Interviewer: The target is a DUF551 domain-containing protein, with this sequence: MSQLDWMSGDTKPDRQGYYETRYDTGCTAITLYSVLGWMPVKTPGNMVSWRPLPPAVEKEEAERHIQELRAAQSHIPMDY

The starting binder is a nanobody, numbered sequentially along its chain: QVQLVETGGGSVQAGDSLTLSCAASERISGVVVIGWYRQVPGKEREPVAALLPIDGATNYADSVEGRFTISRDNAKNTMYLRMSSLKPEDTAVYYCAAVSLDPGLHFNSYWGQGTQVTVSS

Designer: Every structure and binding outcome here comes from computation, and none from measurement.

Interviewer: The first variant is I54V, in the binder's CDR2, where isoleucine rests against the target's E68 and L69. In the computational model, does it tighten or loosen the complex?

Designer: It tightens the complex, and this variant becomes the incumbent. Valine keeps the same partners with one carbon fewer. It may fit more easily against that helix, though the contacts don't explain the gain.

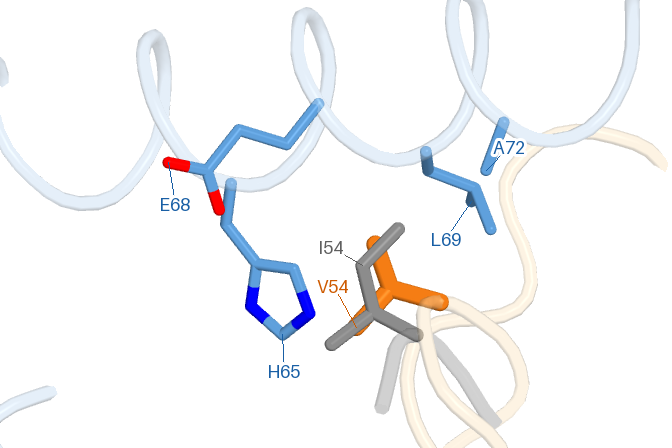
I54V beside the target's H65, E68, L69 and A72, with the old side chain gray, the new one orange and target residues blue. Throughout, dashed lines are the polar contacts of just the one model drawn; the text follows the consensus of the predictions, so the two can differ.

Interviewer: Next is R27G/A57S/L101V/L105Y. On the target, R27 meets D79 and A57 meets P40, while in CDR3, L101 lies against Y18, A62 and I66, and L105 against Y18 and E58. Will the target be bound less tightly?

Designer: Yes, less tightly, the prediction says. G27 has no lasting contact, S57 stays on the target's P40, and V101 keeps only I66. Y105 moves to the target's K59, A62 and E63, hydrogen bonding to E63. Both CDR3 positions leave the target's Y18, which may cost more than that bond returns, but the changes aren't separated.

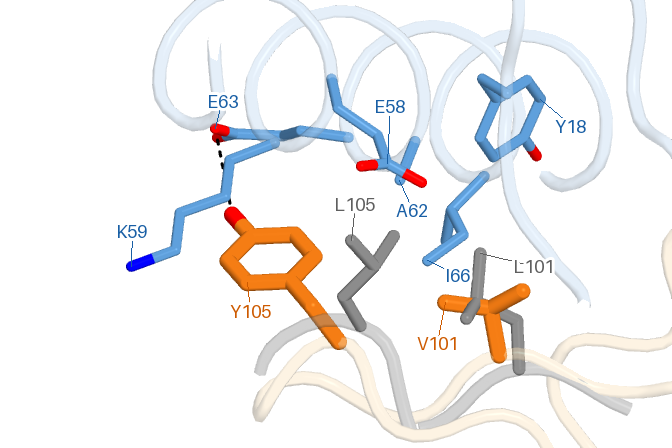
L105Y and L101V with the target's Y18, E58, K59, A62, E63 and I66.

Interviewer: In E26V/I34W/P53V/T58F, E26 has no stable partner, and I34, P53 and T58 only graze the target's L36, L69 and P40, respectively. Is this harmful or helpful in the model?

Designer: Harmful, apparently. V53 settles against the target's L69, and the binder's Y37 and A50 gain contacts, but V26 finds nothing and the aromatics at 34 and 58 remain marginal. The contacts don't account for the decline.

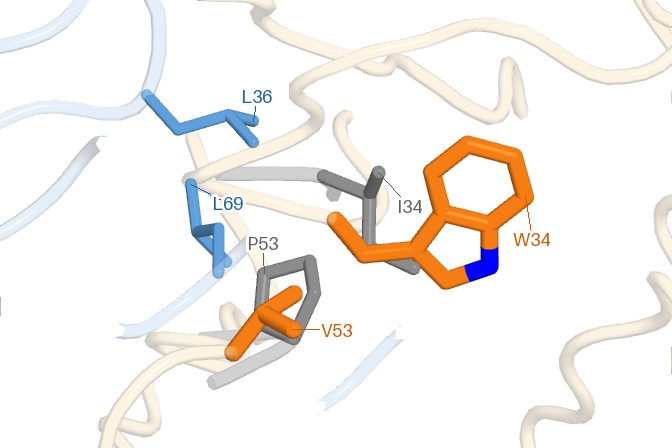
P53V and I34W with the target's L36 and L69.

Interviewer: What about V33I/G35L/L101I/L105V? V33 sits on the target's L32 and L36, G35 brushes L36, and both leucines are at Y18 and the neighboring helix. Does the modelled complex tighten or loosen?

Designer: It loosens, and the binder shifts. L35 rests on the target's L36, and I101 and V105 still reach Y18, but I33 makes only glancing contact. The binder's N59 and S109 lose hydrogen bonds to the target's W38 backbone and Q16. Added bulk near the target's L36 could be displacing the binder, though no change is isolated.

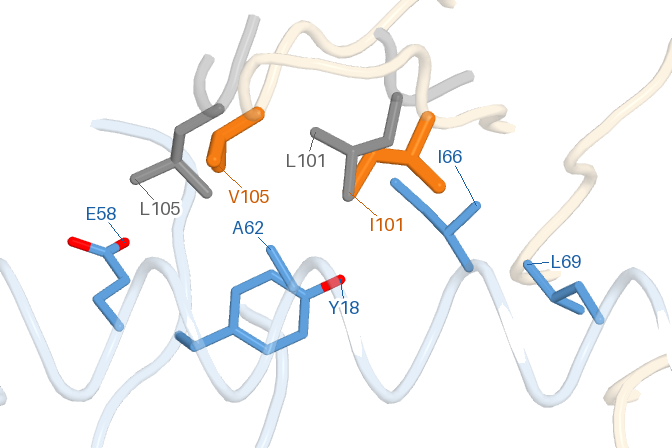
L101I and L105V with the target's Y18, E58, A62, I66 and L69.

Interviewer: Take G35E alone, replacing the CDR1 glycine that skims the target's L36. Is the target predicted to be bound less tightly?

Designer: Yes, far less tightly. The pose moves, leaving glutamate just within reach of the target's Q16 and V35. The binder's V32, V33 and N59 come away from L32, L36 and P40 on the target. I infer that there is little room for a side chain here, and a charge near leucine would be poorly accommodated too.

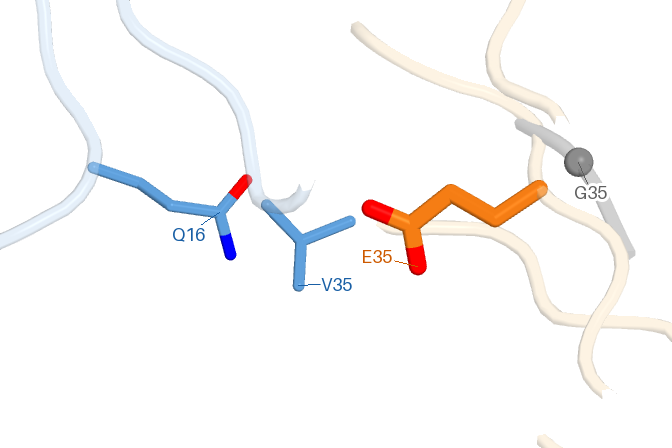
G35E with the target's Q16 and V35, the old binder laid onto the new pose.

Interviewer: Then comes G30E/L52I/V99P/L101P. On the target, G30 grazes I66 and L69, L52 covers M39 and P40, V99 skims Q16, S34 and V35, and L101 meets Y18, A62 and I66. Harmful or helpful, computationally?

Designer: Very harmful, apparently. In a shifted pose, E30 forms a salt bridge with the target's R70, and I52 trades P40 for L32. P99 has no consistent contact, and P101 hardly reaches the target's I66. Proline restricts the backbone, so CDR3 may be distorted, but any of the changes could contribute.

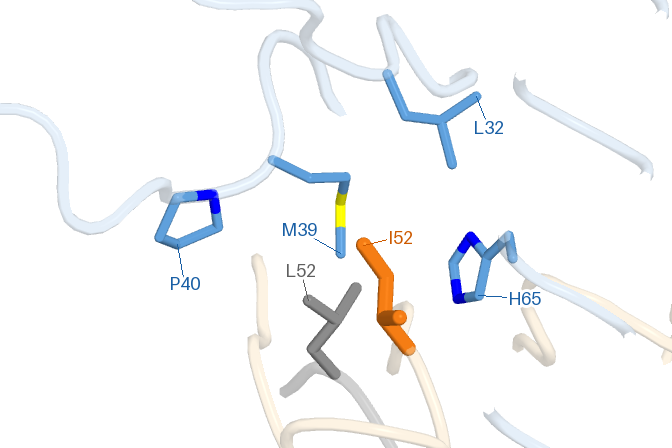
L52I with the target's L32, M39, P40 and H65.

Interviewer: G35V puts an uncharged side chain on that glycine beside the target's L36. Does the computed complex tighten or loosen?

Designer: It loosens greatly. The new valine meets the target's V35 and the binder moves, pulling its V32 off the target's L32 and H65, and its V33 off L36. So charge alone seems not to explain the glutamate result. Lack of space, or a backbone shape that needs glycine, would fit both.

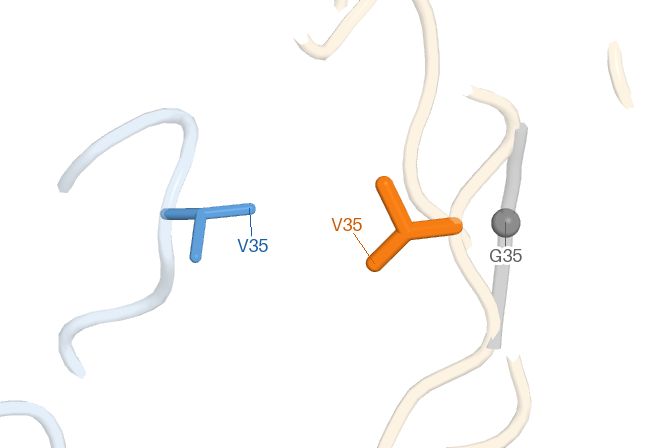
G35V with the target's V35, the old binder laid onto the new pose.

Interviewer: Consider G35P/V54I/A57V/N59W. On the target, G35 is near L36, V54 lies on E68 and L69, and A57 and N59 touch P40, with N59 also hydrogen bonding to the W38 backbone. Is weaker binding expected?

Designer: Yes, much weaker. No reliable binding arrangement emerges, so there are no new contacts to interpret. Losing the glycine is a plausible cause, but this variant also undoes I54V and enlarges other CDR2 residues.

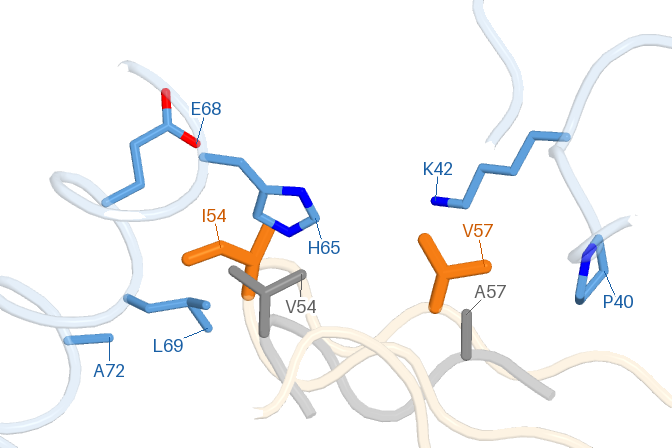
V54I and A57V with the target's P40, K42, H65, E68, L69 and A72.

Interviewer: V32H/L52F introduces rings where V32 touches the target's L32 and H65, and L52 its M39 and P40. Does the prediction find that harmful or helpful?

Designer: Harmful, apparently. H32 keeps the target's L32 but swaps H65 for I66 and L69, while F52 adds W38. The pose shifts, and the binder's F107 loses the target's Y18. The rings may find their extra contacts at the expense of the fit elsewhere.

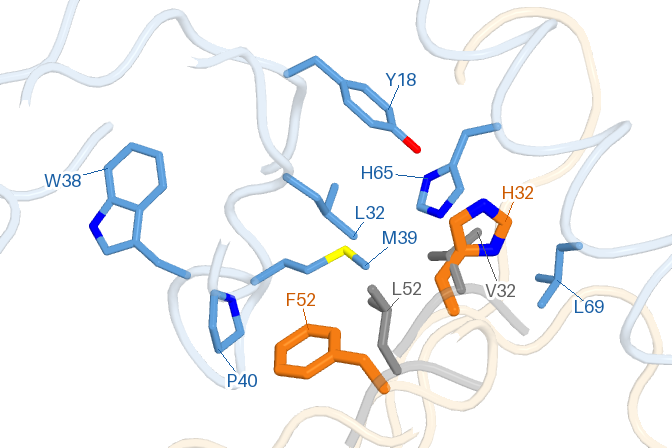
V32H and L52F with the target's Y18, L32, W38, M39, P40, H65 and L69.

Interviewer: V33L/A50I/L101F/L105F enlarges hydrophobic residues. On the target, V33 meets L32 and L36, A50 grazes L36 and P40, L101 meets Y18, A62 and I66, and L105 meets Y18 and E58. Tighter or looser in the model?

Designer: Much looser. I50 presses on the target's L36 and P40, but L33 exchanges L36 for M39, F101 loses Y18, and F105 exchanges E58 for A62. The binder's V32, V54 and N59 also lose interactions. Collectively, these side chains are probably too bulky for surfaces that already meet closely.

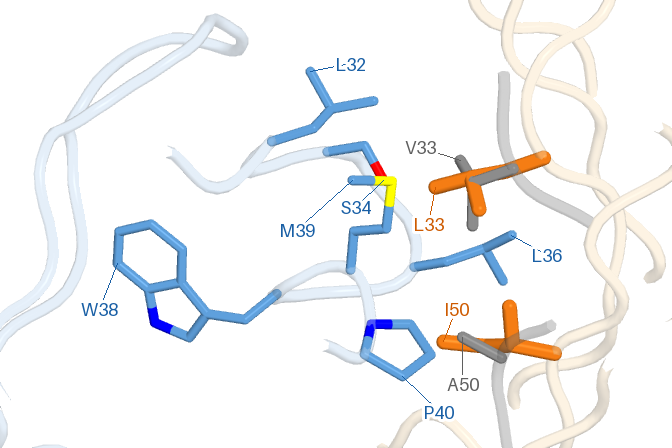
V33L and A50I with the target's L32, S34, L36, W38, M39 and P40.

Interviewer: V99W changes a CDR3 valine that only brushes the target's Q16, S34 and V35. Will predicted binding be less tight?

Designer: Yes, by a wide margin, and the model cannot place the binder with confidence. Tryptophan may crowd the target or disturb CDR3 itself. A light contact need not mean there is space to fill.

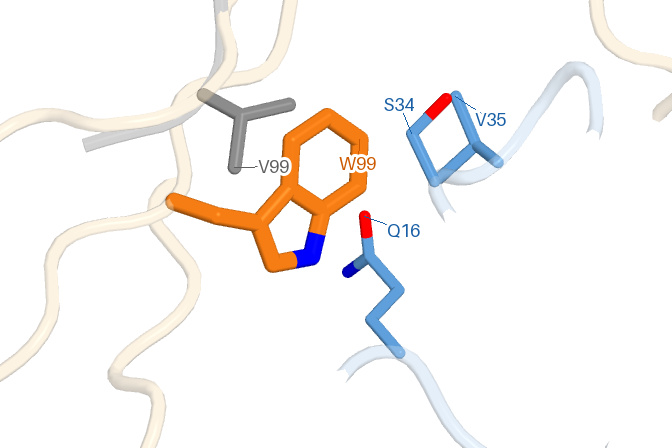
V99W with the target's Q16, S34 and V35.

Interviewer: In I28T/F107L, I28 in CDR1 has no regular partner, and F107 in CDR3 lies across the target's Q16, G17, Y18 and L32. Is the computed effect harmful or helpful?

Designer: Helpful, apparently, so this is the new incumbent. T28 lightly touches the target's D79 and Y80. L107 gives up Y18 but makes a backbone hydrogen bond to the target's Q16. The binder's V31 gains Y80 and its D55 forms a salt bridge with K42, although L101 and L105 also leave Y18. Threonine may suit an exposed position better than isoleucine, but neither change can be credited alone.

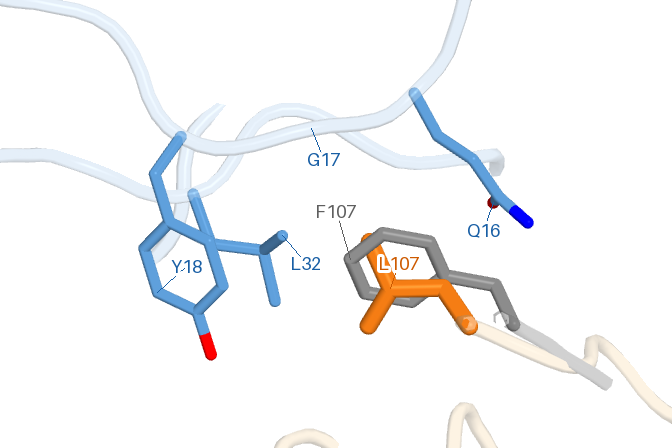
F107L with the target's Q16, G17, Y18 and L32.

Interviewer: On that background comes I34L/A57R/N59V/L107F. On the target, I34 now touches Y80, A57 grazes P40, N59 meets P40 and bonds to the W38 backbone, and L107 has the contacts you just gave. Does the modelled complex tighten or loosen?

Designer: It tightens, and this becomes the incumbent. R57 stretches along the target's P40, V41 and K42 and hydrogen bonds to the V41 backbone. V59 keeps P40 without the W38 bond, F107 regains Y18, and L34 only skims L36. The binder's D55 loses its salt bridge. Arginine's long chain and polar tip plausibly suit that loop, though the gain belongs to the whole set.

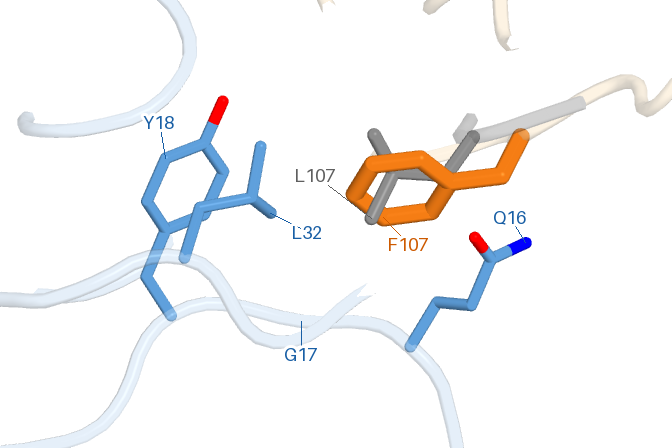
L107F with the target's Q16, G17, Y18 and L32.

Interviewer: G35A adds only a methyl group to the glycine, still at the edge of the target's L36. Is the target expected to be bound less tightly?

Designer: Yes, far less tightly. Alanine itself scarcely touches the target's L36, but its surroundings rearrange. The binder's Y37, V99 and W111 gain interactions with that leucine, while P47 and A50 lose it, and A50 also loses the target's M39. Even a methyl appears to upset how the leucine is held.

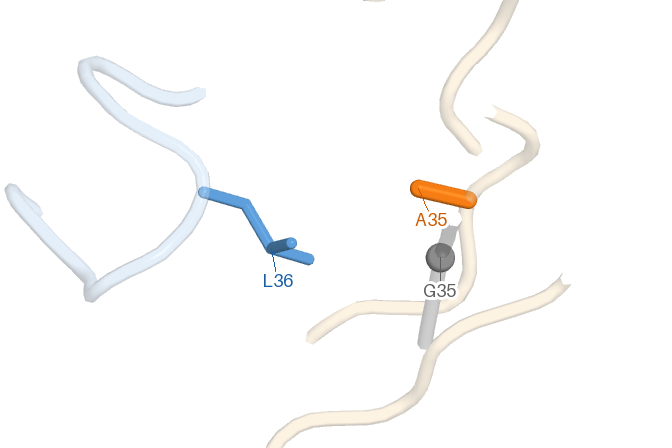
G35A with the target's L36.

Interviewer: A50T alters the CDR2 alanine that now sits against the target's L36 and M39. Harmful or helpful, by prediction?

Designer: Harmful, apparently. Threonine hydrogen bonds to the target's L36 backbone but loses alanine's nonpolar contacts. The binder's Y37 leaves L36, and its R57 switches its bond from the V41 backbone to that of P40. The new bond seems a poor trade for a close hydrophobic fit.

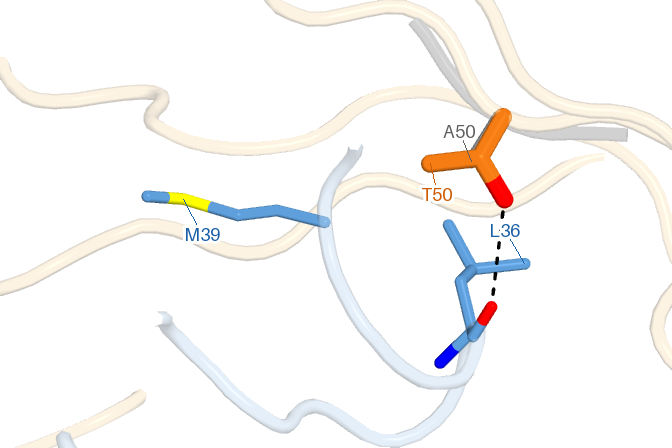
A50T with the target's L36 and M39.

Interviewer: In T58N/A97H, T58 brushes the target's P40, and A97, at the base of CDR3, touches its L36. Does the computed complex tighten or loosen?

Designer: It loosens sharply. N58 remains peripheral, while H97 meets the target's V35 instead of L36. The binder's V33 also loses L36, and its R57 again moves its bond to the P40 backbone. Histidine crowding the leucine's site is the likelier cause, though it isn't tested alone.

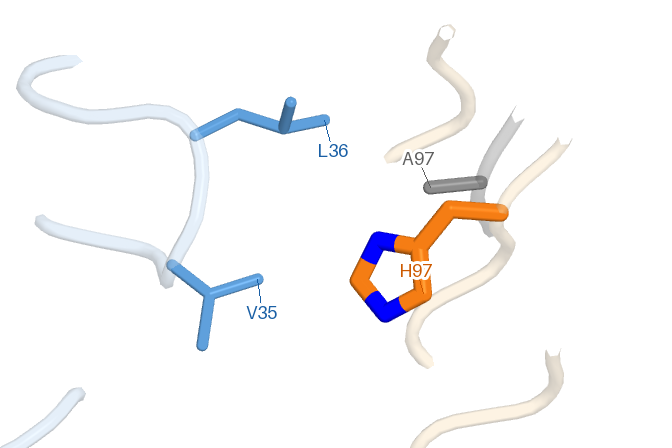
A97H with the target's V35 and L36.

Interviewer: With V54M/L105Q, V54 starts on the target's H65, E68 and L69, and L105 on its Y18, E58 and A62. Will the target be bound less tightly in the model?

Designer: Yes, much less tightly. M54 loses the target's L69, and Q105 leaves Y18 and E58 to lie by K59 and A62. Each gives up a hydrophobic partner, so either could be responsible.

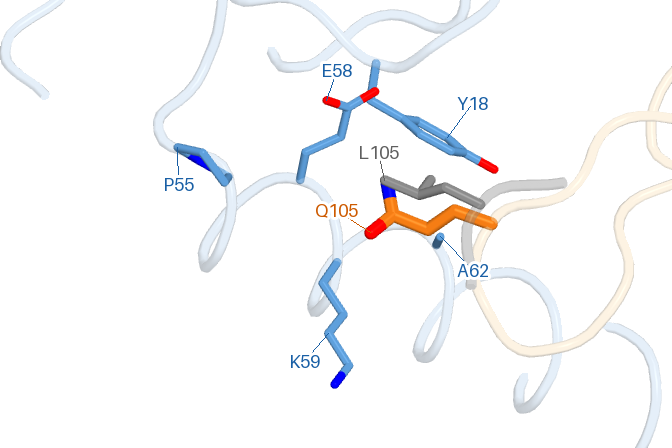
L105Q with the target's Y18, P55, E58, K59 and A62.

Interviewer: Which design comes out best overall?

Designer: The incumbent, carrying I28T/I34L/I54V/A57R/N59V, with F107 restored. It has a confidently modelled interface and is predicted to bind far better than the start. Its sequence is: QVQLVETGGGSVQAGDSLTLSCAASERTSGVVVLGWYRQVPGKEREPVAALLPVDGRTVYADSVEGRFTISRDNAKNTMYLRMSSLKPEDTAVYYCAAVSLDPGLHFNSYWGQGTQVTVSS

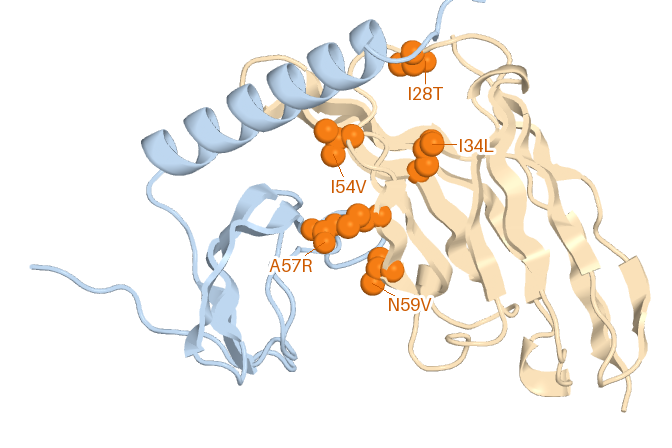
The whole final complex, target pale blue and binder pale orange, with side chains that differ from the start as orange spheres.

Interviewer: What does this target want from a binder?

Designer: The predictions favor a close, largely nonpolar seat for the target's L36, formed by the binder's V33, Y37, P47, A50 and A97, with glycine at 35. Every variant replacing that glycine fares worse.

Along the target's M39 to K42, they favor L52 and the combination containing R57 and V59, with arginine reaching the backbone. Against the target's helix, they favor compact valines at 32 and 54, and leucines at 101 and 105 that also reach Y18. The binder's F107 covers the target's Q16 to Y18 and L32, although leucine there also appears in an improved variant. At the edge, the binder's R27 holds the target's Y80.

They argue against extra bulk around the target's L36, tryptophan at binder position 99 and, less certainly, prolines at 99 and 101. They also discourage giving up hydrophobic fit for an isolated hydrogen bond or salt bridge.